# Nanobody variants against the MPN domain of Patl_0046

The target was the MPN domain of UPF0758 protein Patl_0046 from Pseudoalteromonas atlantica.

Target sequence: VFNSAQQTKHFLIAQLRDEPNEVFGMLLLDSQHQLIKFRKMFFGTIDSASVYPRVLVKQALEDNAAAVILTHNHPSGVAEPSQADEHITARIISAMSLLDIKVLDHLVVGDGVAVSFAERGLI

Starting nanobody, numbered sequentially along the chain: EVQLVESGGGLVQPGRSLTLSCAASGFTIGDDLLGWYRQAPGKQRELVAAIWDDVIVYADSVKGRFTISRDNAKNSIYLQMNSLRPEDTALYYCAIFIFYLTSDGQQDYDVYWGQGTQVTVSS

A model of the two together, with the target as the first chain:
């Protein structure tokens, strides 16, 4: 159960710290924001051409999610969101909103750190 | 040209049933994402039900009362609305989501909407 942004950051840092390549994933949450499942969805160089909103939306529906938290890691260790990260996040939010699935945050994971879009006002 | 035409709306008393139909032309329904939405006066459009391949979701307010279905032979989707309540009064739209890849490999989507059919539940 994730009751704070700090708990979410610690969980995702632990889940992604040993990944040698970029991974894009999501936390699937129920209507009470309890964790259903963490899924790693895309692997390798992550950009807008490698992340498919269709795949994310269909998986969220299959898992009966009411909300999701997006995440990806930067193997460089630098957790600063890029312009491309903002663009793909907006596209995912738009697609999810048509199905009343809330995108609560996007966390970028670096070396022992995580940066929240929500805390930065990017969501 | 993709066109969606809703039918089956009307004025009914609370507790009664209606079946809405949405006929598609210019596109053959397969395992695409299909949905019913509604918009009451002065409110934002909201999802009522969606069907994607074998996955079906319902808004909490209609779960157990409404049933979405698809008939690919008739190129149509349906919404069976039972136990209608005054708060179900709205303009009901069907929608098809068509996901595609752009020439540079990015995934995008188009949403096609019907004109809507009015459902009014009043004593």
């Amino acid at each position: 159960v994730f009751n704070s942004a700090q708990q979410t950051k610690h969980f995702l840092i632990a889940q992604l710290r040993d990944e040698p390549n970029e991974v894009f994933g999501m936390l699937l949450l129920d209507s009470q924001h309890q964790l259903i499942k963490f899924r790693k969805m895309f692997f390798g160089t992550i950009d807008s051409a490698s992340v498919y909103p269709r795949v994310l939306v269909k998986q969220a529906l299959e898992d009966n999610a009411a909300a999701v938290i997006l995440t990806h890691n930067h193997p460089s260790g630098v957790a600063e969101p890029s312009q491309a990260d903002e663009h793909i996040t907006a596209r995912i939010i738009s697609a999810m909103s048509l199905l009343d699935i809330k995108v609560l945050d996007h966390l970028v994971v670096g070396d022992g750190v995580a940066v929240s879009f929500a805390e930065r006002g990017l969501i | 040209e993709v066109q969606l035409v809703e039918s089956g709306g009307g004025l009914v008393q609370p507790g009664r049933s209606l079946t809405l139909s949405c006929a598609a032309s210019g596109f053959t329904i397969g395992d695409d994402l299909l949905g019913w939405y509604r918009q009451a006066p002065g409110k934002q459009r909201e999802l009522v039900a969606a069907i994607w391949d074998d996955v079906i979701v319902y808004a909490d307010s209609v779960k157990g009362r409404f049933t979405i279905s698809r008939d690919n032979a008739k190129n149509s989707i349906y919404l069976q609305m039972n136990s209608l309540r005054p708060e179900d009064t709205a303009l009901y739209y069907c929608a098809i989501f068509i996901f595609y890849l752009t020439s540079d490999g990015q995934q995008d989507y188009d949403v096609y909407w019907g004109q809507g059919t009015q459902v009014t539940v009043s004593s």

All structures and binding effects described here were computed, and none was measured.

Step 1. Together, p.Asp104Phe and p.Gln106Asn in CDR3 were predicted to roughly match the starting design, which remained the template, the best design so far. Asp104 had grazed target Ala49, and Phe104 found no lasting partner. The shorter Asn106 kept the hydrogen bond to target Ser48 but lost the packing against it.

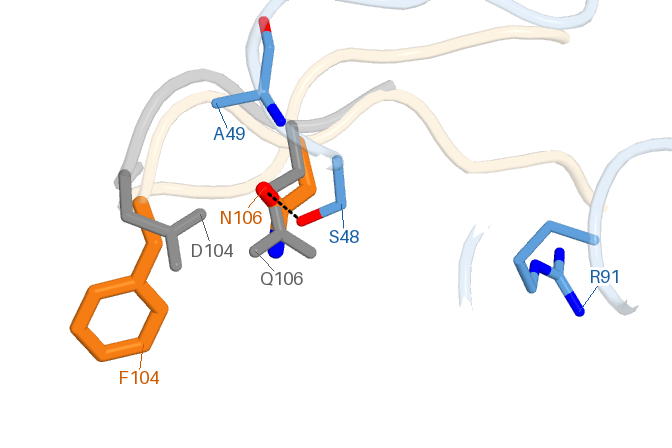
The p.Asp104Phe and p.Gln106Asn edits, with old side chains in gray, new ones in orange and target Ser48, Ala49 and Arg91 in blue. In every panel, a dashed line is a polar contact in that particular model; the discussion ignores those that don't recur across predictions.

Step 2. The p.Phe99Asp variant, edited in CDR3, was a weaker predicted binder than the template. Asp99 lay against target Arg54, as the ring had, and added a salt bridge. Despite gains elsewhere, binder Gln107 lost its contacts with Arg54 and binder Leu101 left target Tyr52, suggesting that the charge unsettled the loop.

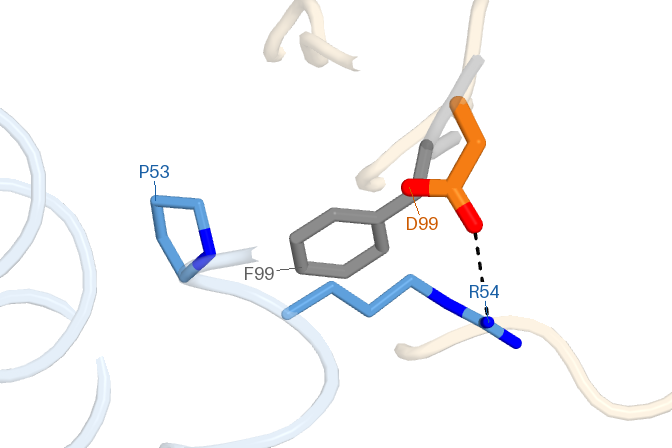
The p.Phe99Asp edit beside target Pro53 and Arg54.

Step 3. Predicted affinity after p.Phe97Leu and p.Thr102Asp in CDR3 stood above that of the template, and both were carried forward. Leu97 preserved the hydrophobic contact with target Leu98, while position 102, previously without a steady partner, formed a salt bridge to target Arg91. Binder Phe99 and Asp108 gained packing on target Pro53 and Arg91, respectively. The bridge was a plausible contributor, but neither edit was tested alone.

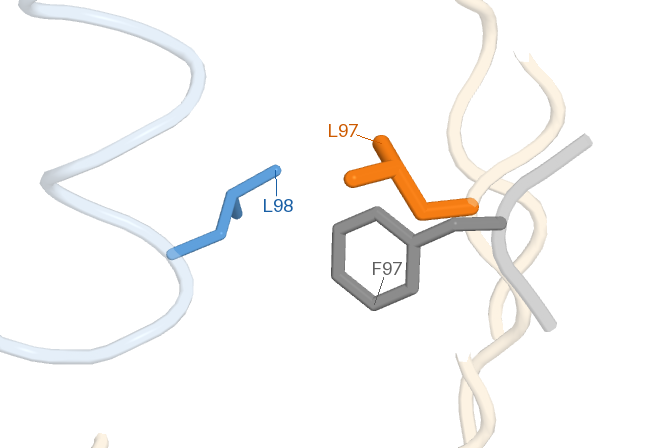
The p.Phe97Leu edit beside target Leu98.

Step 4. With p.Trp52Arg in CDR2, the modelled complex weakened sharply. Trp52 had covered target Arg54, Val57, Lys58 and Leu61 along a helix. Arginine gave up the two hydrophobic partners and brought a positive charge close to Arg54, so repulsion was a likely cause.

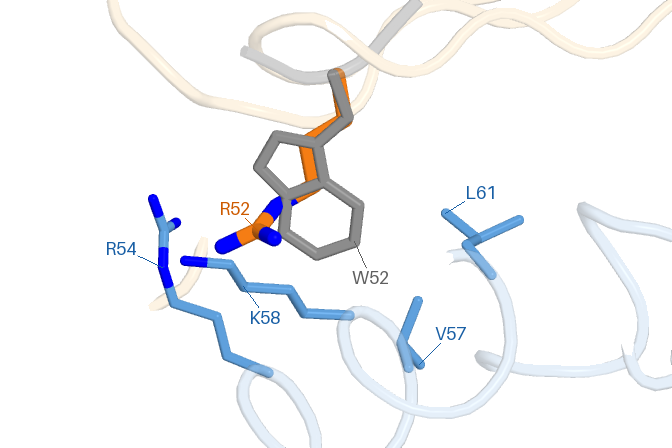
The p.Trp52Arg edit with target Arg54, Val57, Lys58 and Leu61.

Step 5. The CDR3 edit p.Phe99Glu was expected to make binding much weaker. Glu99 formed a salt bridge to target Arg54 but lost the ring's contact with target Pro53. Binder Trp52 also lost part of its packing, and binder Asp102 its bridge. As with aspartate, an ion pair apparently could not replace the support that phenylalanine gave the surrounding interface.

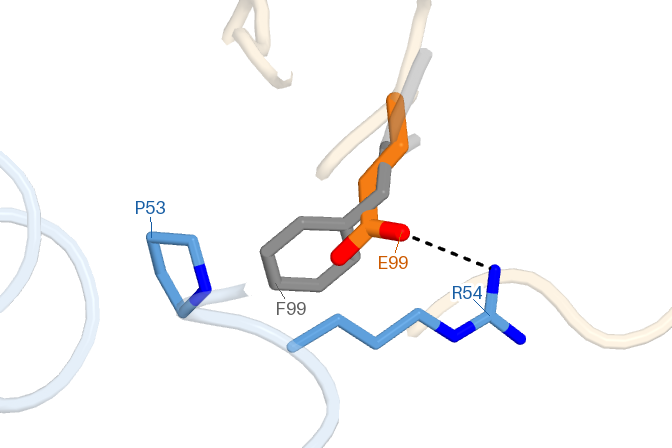
The p.Phe99Glu edit beside target Pro53 and Arg54.

Step 6. With p.Asp108Lys in CDR3, predicted binding stayed about the same, and the template was kept. Asp108 had rested against target Arg91 and paired with its charge, whereas lysine hardly reached it. The bridge from binder Asp102 disappeared too, and the contacts did not explain why these losses cost so little.

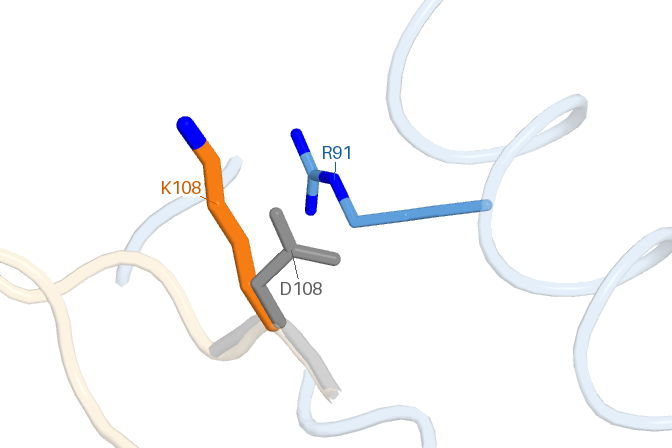
The p.Asp108Lys edit beside target Arg91.

Step 7. The CDR3 edit p.Tyr109Phe outperformed the template in the predictions and was carried forward. Both rings lay across target Ser94, Ala95 and Leu98, but phenylalanine lacked tyrosine's hydrogen bonds to the backbone of the first two. On a helix, whose backbone is largely hydrogen-bonded already, those bonds may not have repaid the cost of taking the hydroxyl out of water.

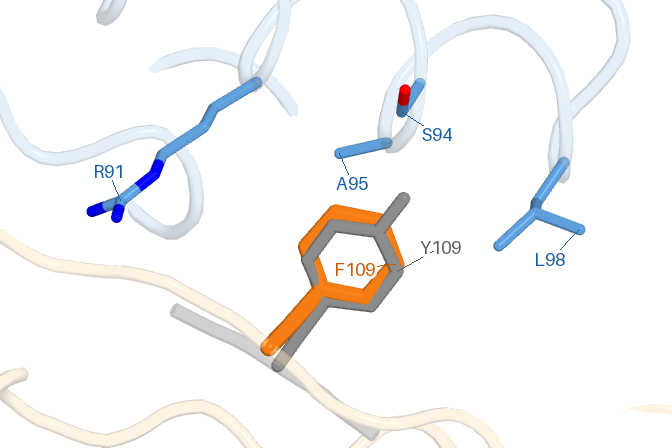
The p.Tyr109Phe edit with target Arg91, Ser94, Ala95 and Leu98.

Step 8. A variant combining p.Ala50Ser in CDR2 with p.Leu101Ile in CDR3 was a far weaker predicted binder. Ser50, like alanine, only brushed target Leu99, and Ile101 lost a faint contact with target Tyr52. Binder Val57, Asp102 and Gln107 lost contacts with target Leu61, Arg91 and Arg54, respectively. A hydroxyl beside a hydrophobic patch or a change in loop shape could have been responsible, and the two could not be separated.

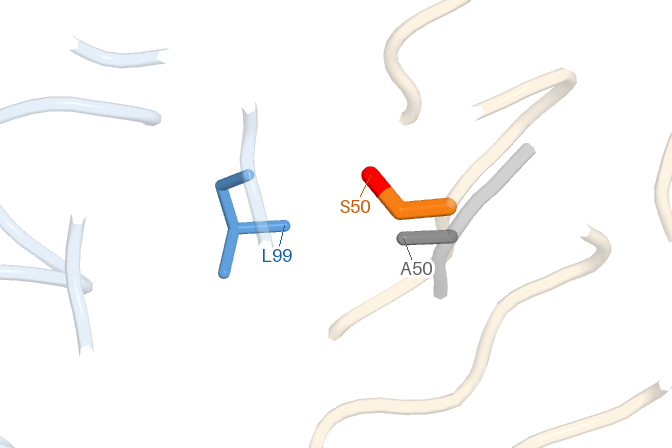
The p.Ala50Ser edit beside target Leu99.

Step 9. Computed affinity after p.Leu101Val in CDR3 fell below that of the template. The light touch on target Tyr52 vanished, as did the bridge from binder Asp102 to target Arg91. Valine and isoleucine both branch next to the backbone, so leucine may have mattered mainly by allowing a favorable loop shape.

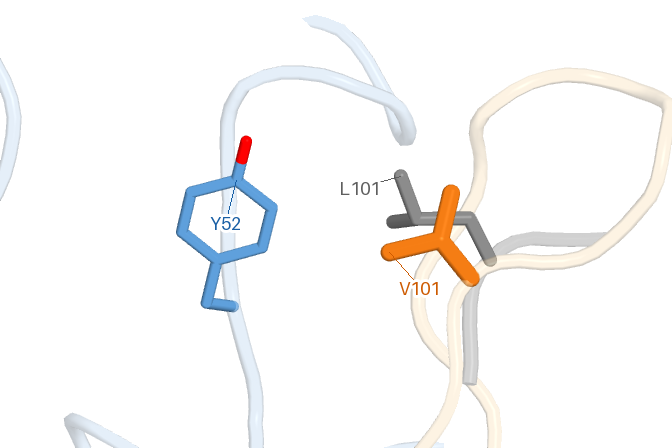
The p.Leu101Val edit beside target Tyr52.

Step 10. With p.Ala50Ile in CDR2 and p.Phe109Lys in CDR3, the modelled complex held about as well as before, and neither edit was kept. The larger Ile50 reached target Leu61 and Leu99. Lys109 retained the ring's packing partners, presumably through its long hydrocarbon stem, and hydrogen-bonded to target Ser94. Both edits may have been neutral, or one may have offset the other.

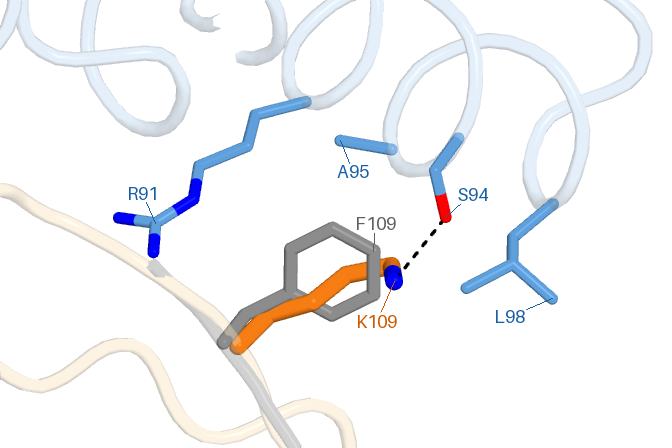
The p.Phe109Lys edit with target Arg91, Ser94, Ala95 and Leu98.

Step 11. The CDR3 edit p.Gln107Glu was expected to make binding neither stronger nor weaker, so the template stood. Similar in shape to glutamine, glutamate kept the packing on target Tyr52, Pro53 and Arg54 and the hydrogen bonds to target Arg54 and Arg91. An added salt bridge to Arg54 perhaps only balanced the cost of partly burying a charge.

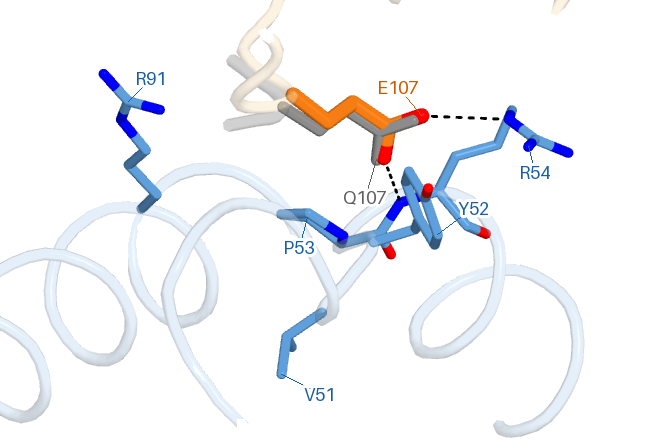
The p.Gln107Glu edit with target Tyr52, Pro53, Arg54 and Arg91.

Step 12. Predicted binding changed little with p.Trp52Gln in CDR2, which was not retained. Of tryptophan's packing partners, glutamine kept only target Lys58, but it hydrogen-bonded to the backbone there and at target Arg54. Binder Asp53 and Val55 also settled against Lys58, which may have helped make up for the missing ring.

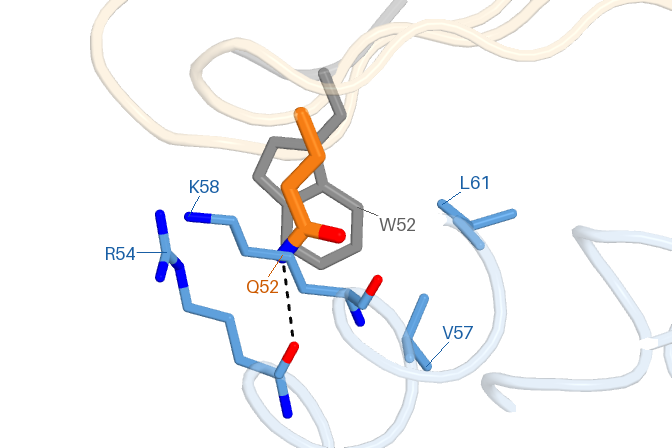
The p.Trp52Gln edit with target Arg54, Val57, Lys58 and Leu61.

Step 13. The pair p.Asp53Glu in CDR2 and p.Asp108Thr in CDR3 roughly matched the template in the predictions and was set aside. The longer Glu53 bridged to target Arg54 as well as Lys58. Thr108 still touched target Arg91 but could not pair with its charge, while binder Gln106 gained a hydrogen bond to it. Gains and losses may have cancelled.

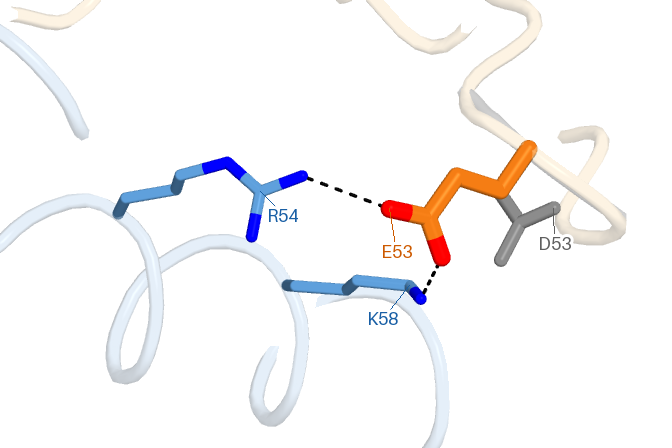
The p.Asp53Glu edit beside target Arg54 and Lys58.

Step 14. The CDR3 variant p.Gln107Tyr was a weaker predicted binder than the template. Tyrosine lay against target Ala49 and Tyr52, giving up glutamine's hydrogen bonds and its packing on target Pro53 and Arg54. Binder Val57 and Asp102 also lost contacts. The ring seemed too bulky for a site that accepted glutamine and glutamate.

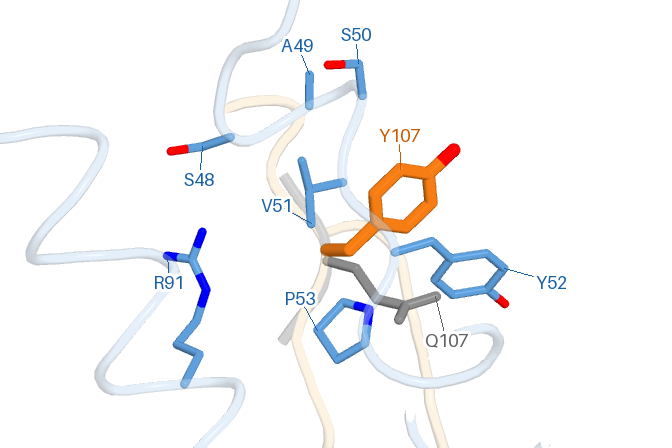
The p.Gln107Tyr edit with target Ala49, Tyr52, Pro53 and Arg91.

Step 15. Computed affinity after p.Trp52Arg, now on the template carrying Phe109, stood far below that of the template. Arginine again lost target Val57 and Leu61 and placed its charge near target Arg54, despite hydrogen-bonding to that residue's backbone. Glutamine had shed the same hydrophobic contacts without penalty, which pointed to charge as the problem.

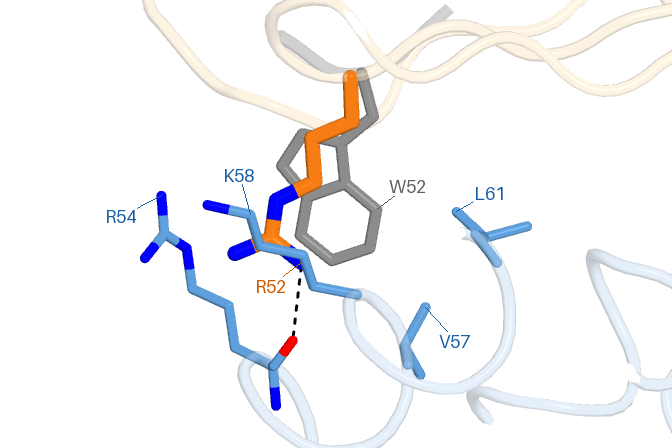
The p.Trp52Arg edit with target Arg54, Val57, Lys58 and Leu61.

Step 16. With p.Trp52Ile in CDR2, predicted binding went up, and the variant became the template. Isoleucine also let go of target Val57 and Leu61, but stayed against target Arg54 and Lys58 without adding charge. Binder Asp53 gained a salt bridge to Arg54 and packing on Lys58, and the backbone of binder Asp31 hydrogen-bonded to Arg54. A compact hydrophobic side chain may have made room for these contacts.

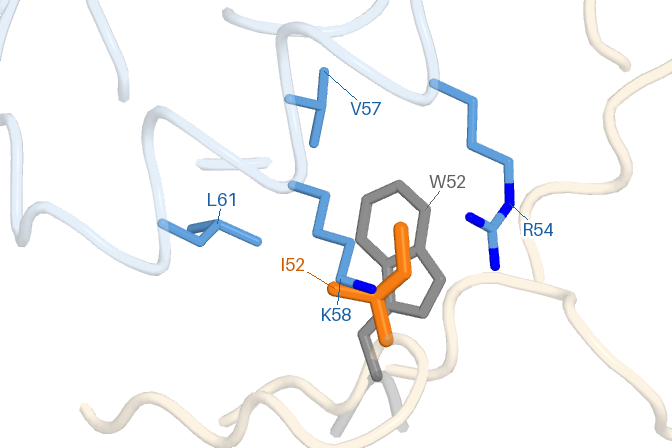
The p.Trp52Ile edit with target Arg54, Val57, Lys58 and Leu61.

The best design overall carried p.Trp52Ile, p.Phe97Leu, p.Thr102Asp and p.Tyr109Phe. It was predicted to bind far better than the start, and its interface was modelled with confidence.

Final sequence: EVQLVESGGGLVQPGRSLTLSCAASGFTIGDDLLGWYRQAPGKQRELVAAIIDDVIVYADSVKGRFTISRDNAKNSIYLQMNSLRPEDTALYYCAILIFYLDSDGQQDFDVYWGQGTQVTVSS

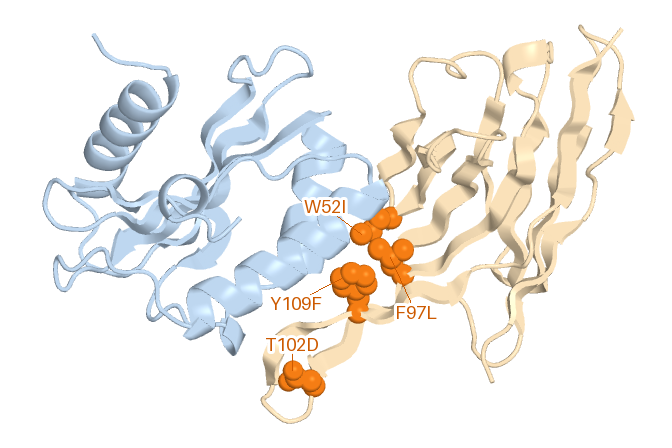
The whole final complex, with the target in pale blue, the binder in pale orange and side chains that differ from the start as orange spheres.

The predictions favored a binder that covered target Leu98 and Leu99 with hydrophobic side chains. Binder Leu33, Tyr37, Leu47, Leu97, Phe109, Val111 and Trp113 supplied that cover, and phenylalanine did better than tyrosine at 109. Around target Pro53, Arg54 and Lys58, the preferred binder had a compact hydrophobic residue at 52, an acid at 53, phenylalanine at 99 and glutamine or glutamate at 107. Binder Asp102 and Asp108 paired with target Arg91, although one variant lost both bridges at no clear cost.

The binder choices to avoid, according to the predictions, were arginine at 52, acids at 99, tyrosine at 107 and valine at 101, as well as serine at 50 combined with isoleucine at 101. An extra salt bridge to target Arg54 was not enough by itself, and it accompanied a predicted gain only when isoleucine occupied binder position 52.